# Editing a minibinder against PilZ

The target is the bacterial pilus assembly protein PilZ.

Target sequence: MDEKRDEFRSRVLKAATIRFGNGGAISCVVRNMSSRGAALDVESSLDIPDKFELVIDRDGGRYQCHLVWRKATRIGARFQPGAK

Starting binder sequence: SKSAIERFVEFMKEFAVGFDADFEELIESGSEEAIEQIKQVFEFLRENASKEELEEYGLDEDLDELIEEVLAKLQ

Modelled complex:
């Protein structure tokens, strides 16, 4: 009985900021999110480093992220230390 | 039991949220975009997922066989 496994993904359309260690920042939109990671819409994925911080503008959540996959204008990232 | 693609999708729902909403449709089509995305995810998993994490999600030591089976079905 696995009816509730798919509910771990929740769709959100929240404005957020990808922050780099050198002080740079890129705006993004969180498409969906769980305790383990998120999909982010970006203007271009080419500028996104493998590791970054995600800050959700509305609730102030901060997530340390490790890039998992990229498409031209979308990336998927996993949260740390939530990987443990 | 479940096909390799079904097992992979279930694992990805648990491990890395954020695939496109139509990813399952892309997998069935075998598009170059889907194959590339799957390969990127597999490379990330090989480098970053521990055996303990895999076991917690119901996967075991056959991840390499699963990867090969999924890629074979997409070609």
């Amino acid at each position: 009985m696995d009816e509730k496994r798919d509910e771990f993904r929740s769709r959100v359309l929240k404005a957020a900021t990808i922050r780099f260690g050198n002080g740079g920042a890129i705006s993004c939109v969180v498409r969906n999110m769980s305790s383990r990671g998120a999909a982010l819409d970006v203007e271009s994925s080419l500028d996104i480093p493998d590791k970054f911080e995600l800050v959700i503008d509305r609730d102030g959540g901060r997530y340390q992220c490790h890039l998992v996959w990229r498409k031209a204008t979308r990336i998927g990232a996993r949260f740390q230390p939530g990987a443990k | 039991s479940k096909s390799a693609i079904e097992r992979f999708v279930e694992f990805m729902k648990e491990f890395a949220v954020g695939f496109d909403a139509d990813f399952e449709e892309l997998i069935e089509s075998g598009s170059e975009e889907a194959i590339e995305q799957i390969k990127q995810v597999f490379e990330f998993l090989r480098e970053n997922a521990s055996k303990e994490e895999l076991e917690e999600y119901g996967l075991d030591e056959d991840l390499d066989e699963l990867i090969e089976e999924v890629l074979a079905k997409l070609q």

Every structure and binding outcome here is a computed prediction, and nothing has been measured.

1. What does the binder edit Gln40→Met do? Predicted affinity decreases sharply. Gln40, on the binder's third helix, rests against target Trp69 and hydrogen-bonds to the backbone of target Arg70. The variant has no reliably modelled binding position, perhaps because methionine cannot replace that bond. The starting design remains the reference, the best design so far.

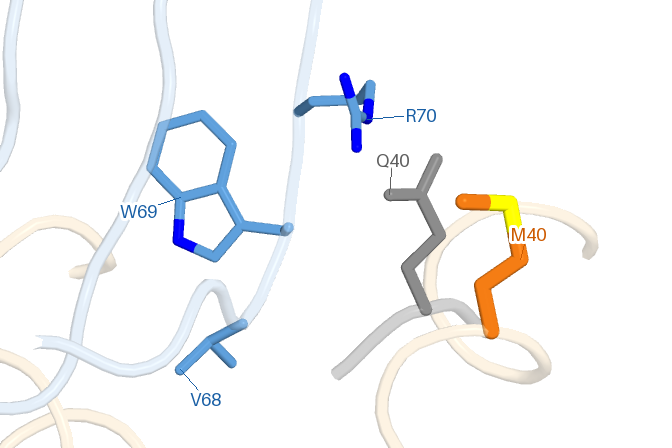
Gln40→Met, with the old side chain in gray, the new one in orange, and target Val68, Trp69 and Arg70 in blue. Throughout, dashed lines are the polar contacts of just the one model drawn; the text goes by what most predictions agree on, which may be fewer bonds.

2. How does Gln37→Ile, a turn earlier on that helix, fare? Predicted affinity increases, and this variant becomes the reference. Isoleucine keeps glutamine's contact with target Trp69 and also reaches Lys71. A branched hydrocarbon probably suits the indole ring and the nonpolar stem of the lysine.

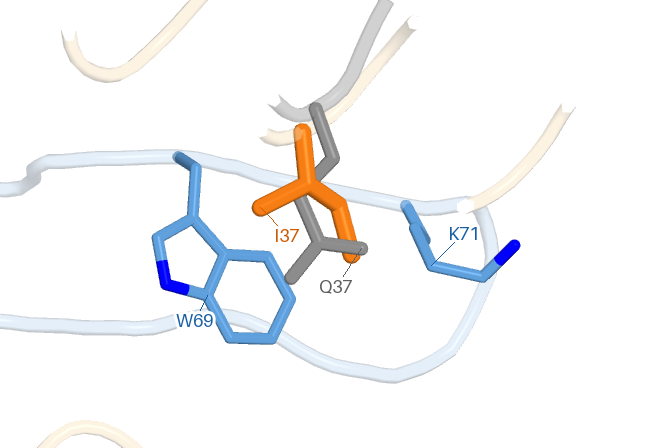
Gln37→Ile beside target Trp69 and Lys71.

3. What about Lys13→Tyr in the first helix? The result is a large decrease in predicted affinity. Lys13 has no consistent contact with the target, yet the tyrosine variant cannot be placed with confidence. The contacts do not explain why.

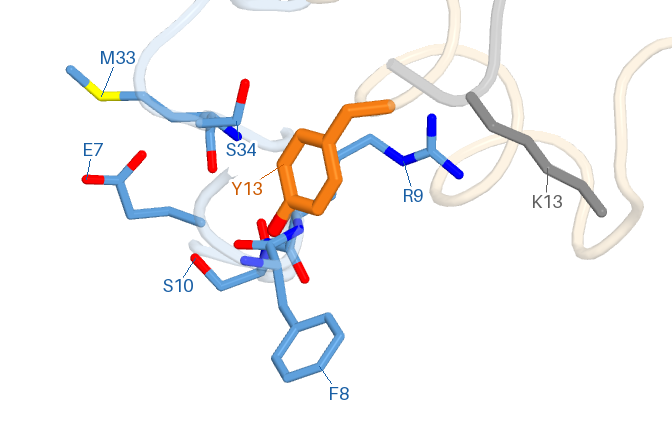
Lys13→Tyr, overlaid on the earlier pose near target Phe8, Arg9 and Met33.

4. What happens with Phe15→Met/Val17→Leu/Gly18→Ala, where the first helix runs into a loop? Predicted affinity increases, and all three edits join the reference. Met15 keeps phenylalanine's contact with target Arg78 and adds Arg36. Where valine only grazed the surface, Leu17 settles against target Val68, Gly76 and Ala77, and its backbone bonds to Trp69. Ala18 gains a backbone hydrogen bond to target Asn32. Leucine's longer reach plausibly helps, though the edits are not tested separately here.

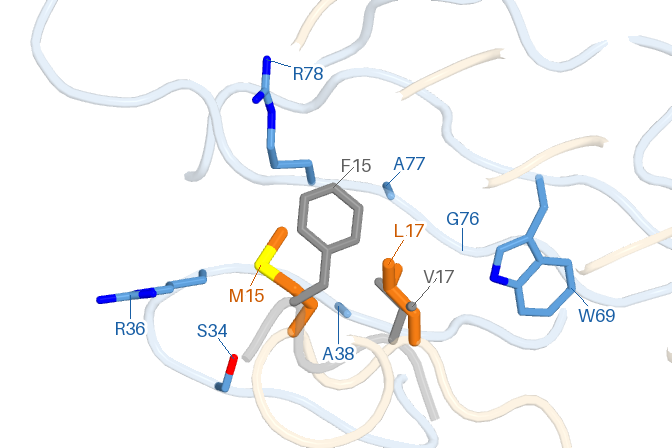
Val17→Leu and Phe15→Met with target Arg36, Trp69, Gly76, Ala77 and Arg78.

5. How does the binder respond to Ala16→Thr/Gln40→Ile/Asn48→Ser? Its predicted affinity decreases steeply, and no dependable pose emerges. In the reference, Ala16 fits against target Asn32, Met33 and Ser34, Gln40 bonds to target Arg70, and Asn48 touches target His66. Crowding the loop or losing the glutamine's bond could each be responsible.

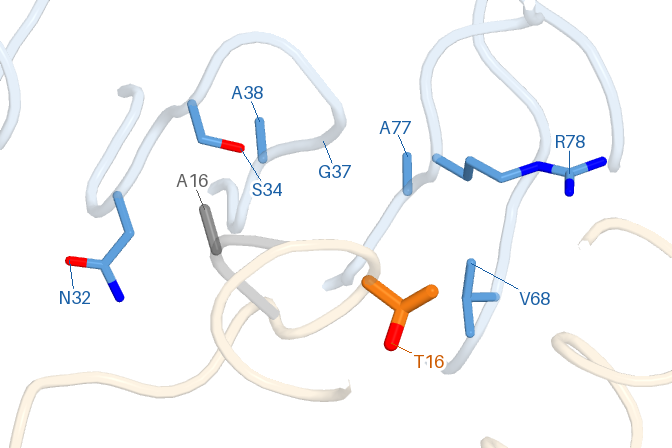
Ala16→Thr, overlaid on the earlier pose near target Asn32, Ser34, Gly37 and Ala38.

6. What does Gln40→Val do alone? Predicted affinity decreases greatly, leaving the binding position uncertain. Valine is short and has no polar group to offer the backbone of target Arg70. Together with the methionine result, this suggests that nonpolar contact with target Trp69 is not enough here.

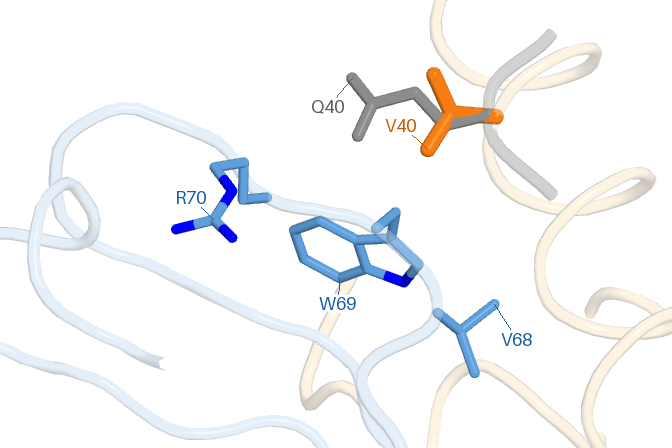
Gln40→Val, overlaid on the earlier pose beside target Val68, Trp69 and Arg70.

7. Where does Leu17→Ile/Glu33→Asp/Tyr57→Arg lead? To a decrease in predicted affinity, with a shifted pose. Ile17 loses leucine's hold on target Val68, Gly76 and Ala77, and Arg57, on the fourth helix, loses tyrosine's contacts with target Arg36. Asp33 preserves the third helix's salt bridge to target Lys71. Branching near the loop's backbone, or a positive charge near Arg36, may be the problem.

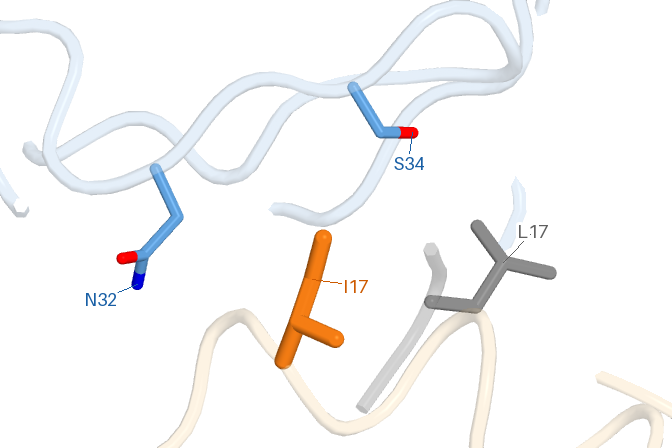
Leu17→Ile near target Asn32 and Ser34, with the old binder overlaid on the new pose.

8. How does Met15→Tyr compare with the reference? Predicted affinity decreases. Tyrosine still meets target Arg36 but no longer Arg78, and the salt bridge from binder Glu56 to Arg36 disappears, as does Ala18's bond to target Asn32. Flexible methionine may fit the two arginines more easily than a rigid ring.

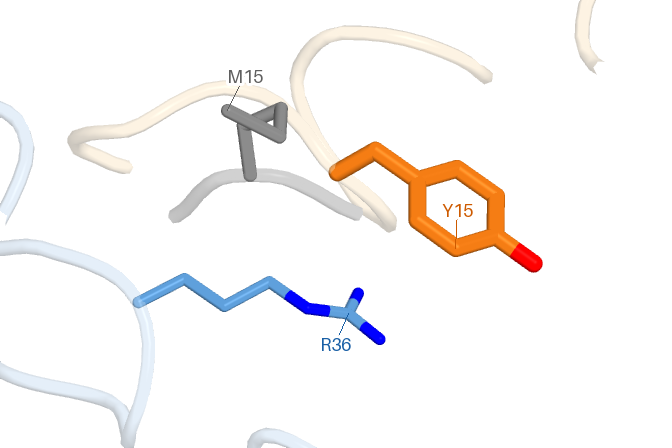
Met15→Tyr beside target Arg36, with the old binder overlaid on the new pose.

9. What follows from Ile37→His? Predicted affinity decreases sharply, even though histidine stays against target Trp69 and adds a hydrogen bond to it. Elsewhere, binder Met15 loses target Arg36, and binder Ala18 loses its bond to Asn32. Since isoleucine also outperforms glutamine, this site seems to prefer a nonpolar side chain.

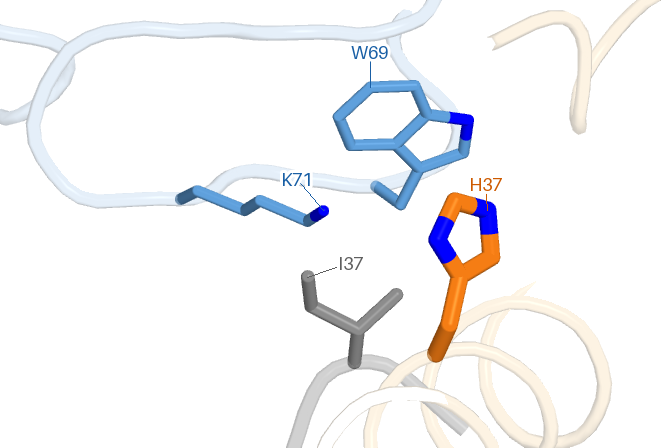
Ile37→His beside target Trp69 and Lys71.

10. What is the effect of Leu17→Phe in the loop? It brings a large decrease in predicted affinity. The ring contacts target Val68, Trp69 and Ala77, but gives up Gly76 and the backbone bond to Trp69. Binder Ala16 and Ala18 also lose contacts, suggesting that this version of the loop accommodates the extra bulk poorly.

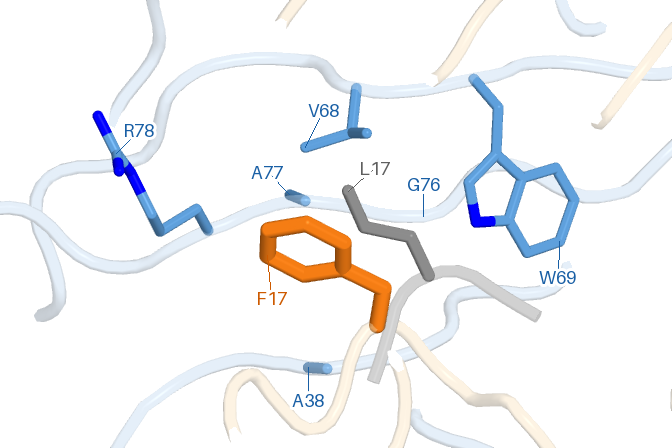
Leu17→Phe among target Val68, Trp69, Gly76 and Ala77.

11. How does Glu14→Arg/Ala16→Gly/Phe19→Asn turn out? Predicted affinity increases, making this the reference. Gly16 trades alanine's packing for backbone hydrogen bonds to target Asn32 and Ser34, while keeping the bond to Ala39. Binder Met15 gains backbone bonds to target Ser34 and Gly37, and binder Asp22 pairs with target Arg74. Arg14 retains the backbone bond to Ser34, while Asn19 gives up phenylalanine's contacts with target Trp69 and Arg74. Glycine may let the loop lie closer, although all three edits arrive together.

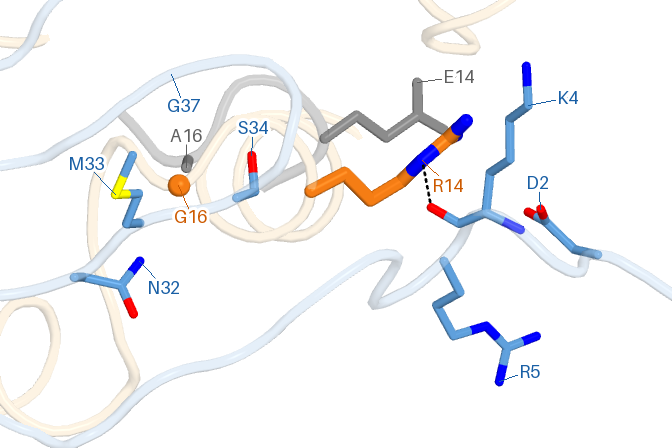
Ala16→Gly and Glu14→Arg with target Asp2, Asn32, Met33, Ser34 and Gly37.

12. What comes of Asn19→Pro? Predicted affinity decreases steeply. Asparagine only brushes target Arg31 and Asn32, whereas proline lies against Trp69 and accepts a backbone hydrogen bond from Arg74. However, binder Gly16 loses its bond to Asn32, and binder Asp22 its salt bridge. Proline's rigidity may hold the loop in a less suitable shape.

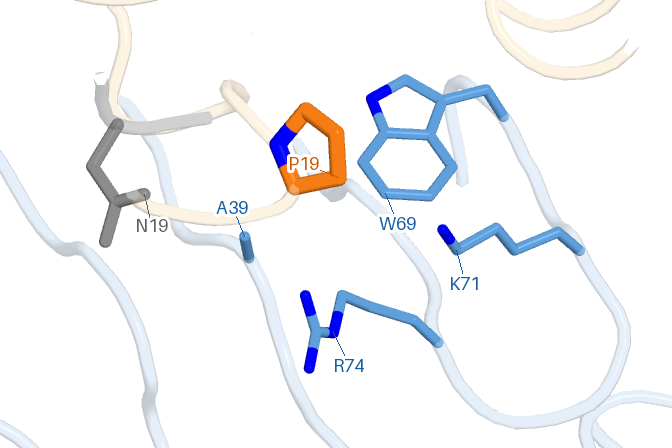
Asn19→Pro near target Trp69 and Arg74, with the old binder overlaid on the new pose.

13. What if Arg14→Glu/Gly16→Ala/Leu17→Val restores three starting residues? There is a large decrease in predicted affinity. All three positions now only skim the target, losing their backbone bonds to Asn32, Ser34, Ala39 and Trp69. An added methyl at 16 and a shorter side chain at 17 may together unseat the loop.

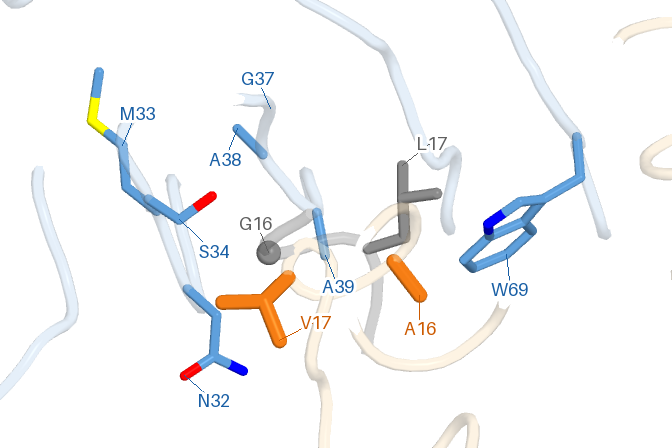
Leu17→Val and Gly16→Ala with target Asn32, Ser34, Ala38, Ala39 and Trp69.

14. How does Arg14→Gln/Met15→Asp/Glu25→Asp perform? Predicted affinity decreases greatly. Gln14 keeps the backbone bond to target Ser34, and Asp15 forms salt bridges with target Arg36 and Arg78. On the second helix, though, the shorter Asp25 loses glutamate's bridge to target Arg74. The new charge pairs apparently do not repay that loss and the removal of methionine's nonpolar bulk.

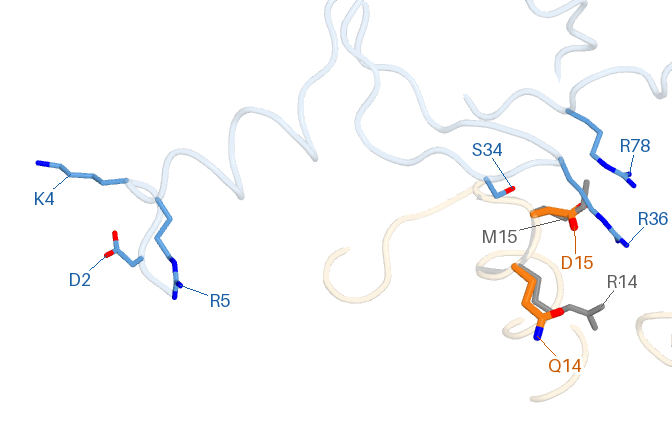
Met15→Asp and Arg14→Gln with target Ser34, Arg36 and Arg78.

15. What does Arg14→Glu/Leu17→Phe/Glu24→Leu produce? Predicted affinity is essentially unchanged, so the reference stands. Glu14 adds a salt bridge to target Arg36, and position 24 remains without a stable contact. Phe17 covers leucine's patch plus target Ala38 and Trp69, but lacks the backbone bond to Trp69. Phenylalanine was costly in variant 10, so either the revised loop accommodates it or the accompanying edits compensate.

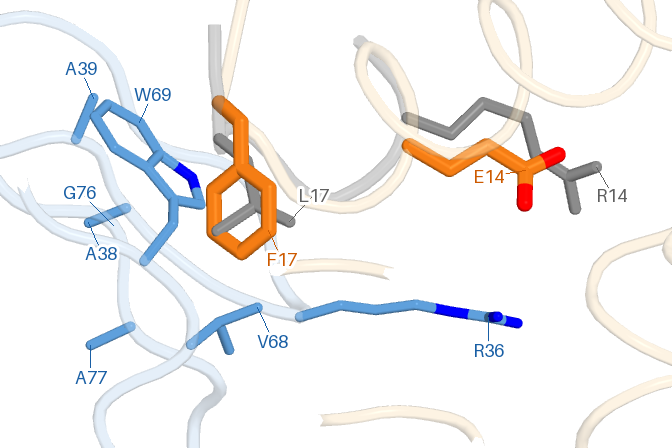
Leu17→Phe and Arg14→Glu with target Arg36, Ala38, Val68, Trp69 and Ala77.

16. What does Gly16→Ala do by itself? Predicted affinity decreases. Alanine touches target Asn32, Met33 and Ser34 and keeps the Ala39 bond, but glycine's backbone bonds to Asn32 and Ser34 vanish, along with binder Met15's bond to Ser34. This isolates a benefit of glycine, probably because it lets the backbone approach closely.

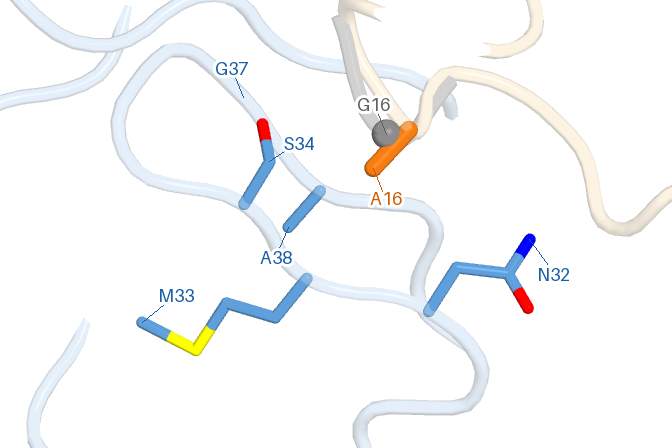
Gly16→Ala beside target Asn32, Met33 and Ser34.

17. And the combination Met15→Phe/Gly16→Ala/Asn19→Phe? Predicted affinity decreases sharply, and the binder shifts. Phe15 retains only target Arg78, Ala16 moves to target Arg36, and Phe19 lies over target Gly37, Ala38 and Ala39. Binder Leu17 loses target Gly76 and Ala77. The three larger residues seem to push the loop out of its seat.

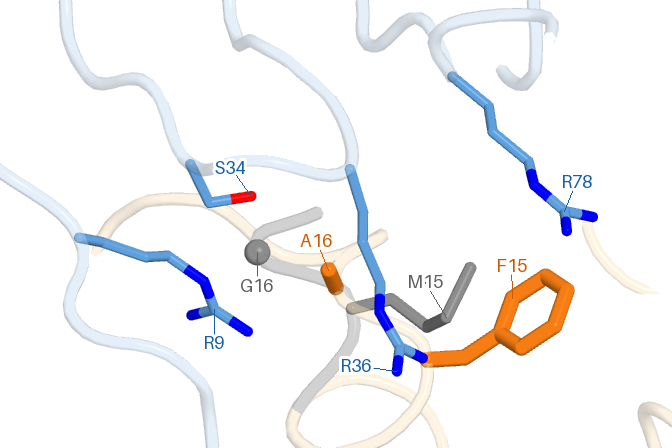
Gly16→Ala and Met15→Phe near target Ser34, Arg36 and Arg78, with the old binder overlaid on the new pose.

18. How does Gly16→Met fare? A large decrease in predicted affinity results. Methionine leans on target Asn32 and Ser34, but the backbone hydrogen bonds from binder positions 14 through 16 all disappear. This fits the idea that a side chain here props the loop away from the target.

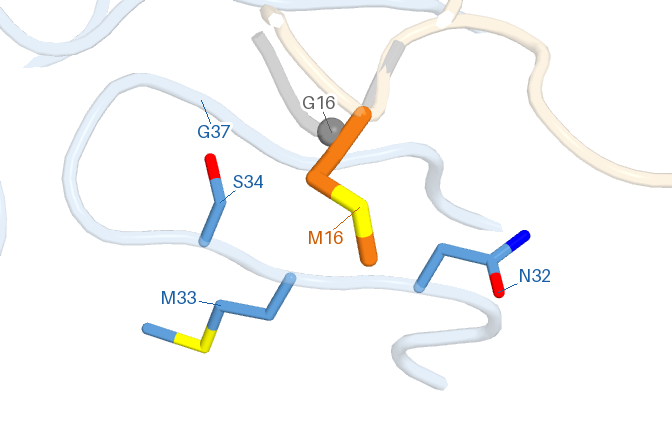
Gly16→Met beside target Asn32, Met33, Ser34 and Gly37.

The best design overall is variant 11, whose modelled interface is confident and whose predicted affinity is far above the starting binder's. It carries Glu14→Arg/Phe15→Met/Ala16→Gly/Val17→Leu/Gly18→Ala/Phe19→Asn/Gln37→Ile.

Final binder sequence: SKSAIERFVEFMKRMGLANDADFEELIESGSEEAIEIIKQVFEFLRENASKEELEEYGLDEDLDELIEEVLAKLQ

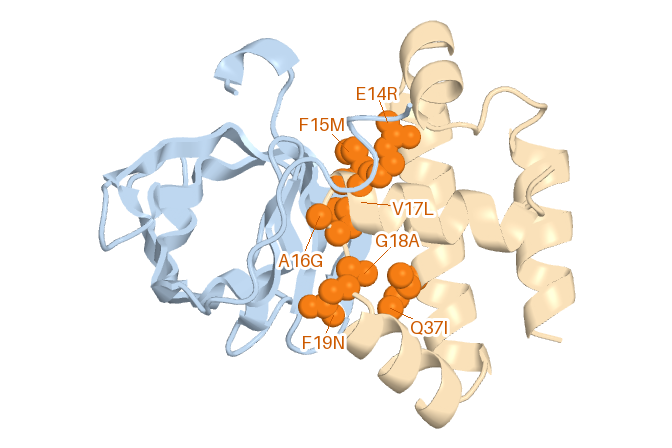
The final complex, with the target in pale blue, the binder in pale orange, and side chains that differ from the start as orange spheres.

The predictions favor a binder whose backbone at positions 14 through 16 hydrogen-bonds to target Asn32, Ser34, Gly37 and Ala39. That works best with glycine at 16, flanked by flexible Met15 against target Arg36 and Arg78, and by Leu17 on target Val68, Gly76 and Ala77.

On the third helix, they favor nonpolar Ile37 against target Trp69, and Gln40 for its bond to the target's Arg70 backbone. Binder Val41 and Phe44 extend this surface, though neither is tested. Acidic binder residues at 22, 25, 33, 53 and 56 complement the target's Arg74, Lys71, Arg78 and Arg36.

The edits to avoid are larger residues at 16, nonpolar replacements at 40, tyrosine at 13 or 15, proline at 19 and histidine at 37. At 17, valine and isoleucine appear only in designs that fare worse than their leucine counterparts, always alongside other differences, and phenylalanine depends on context. A new contact is generally not enough to increase predicted affinity when the loop's backbone bonds are weakened overall.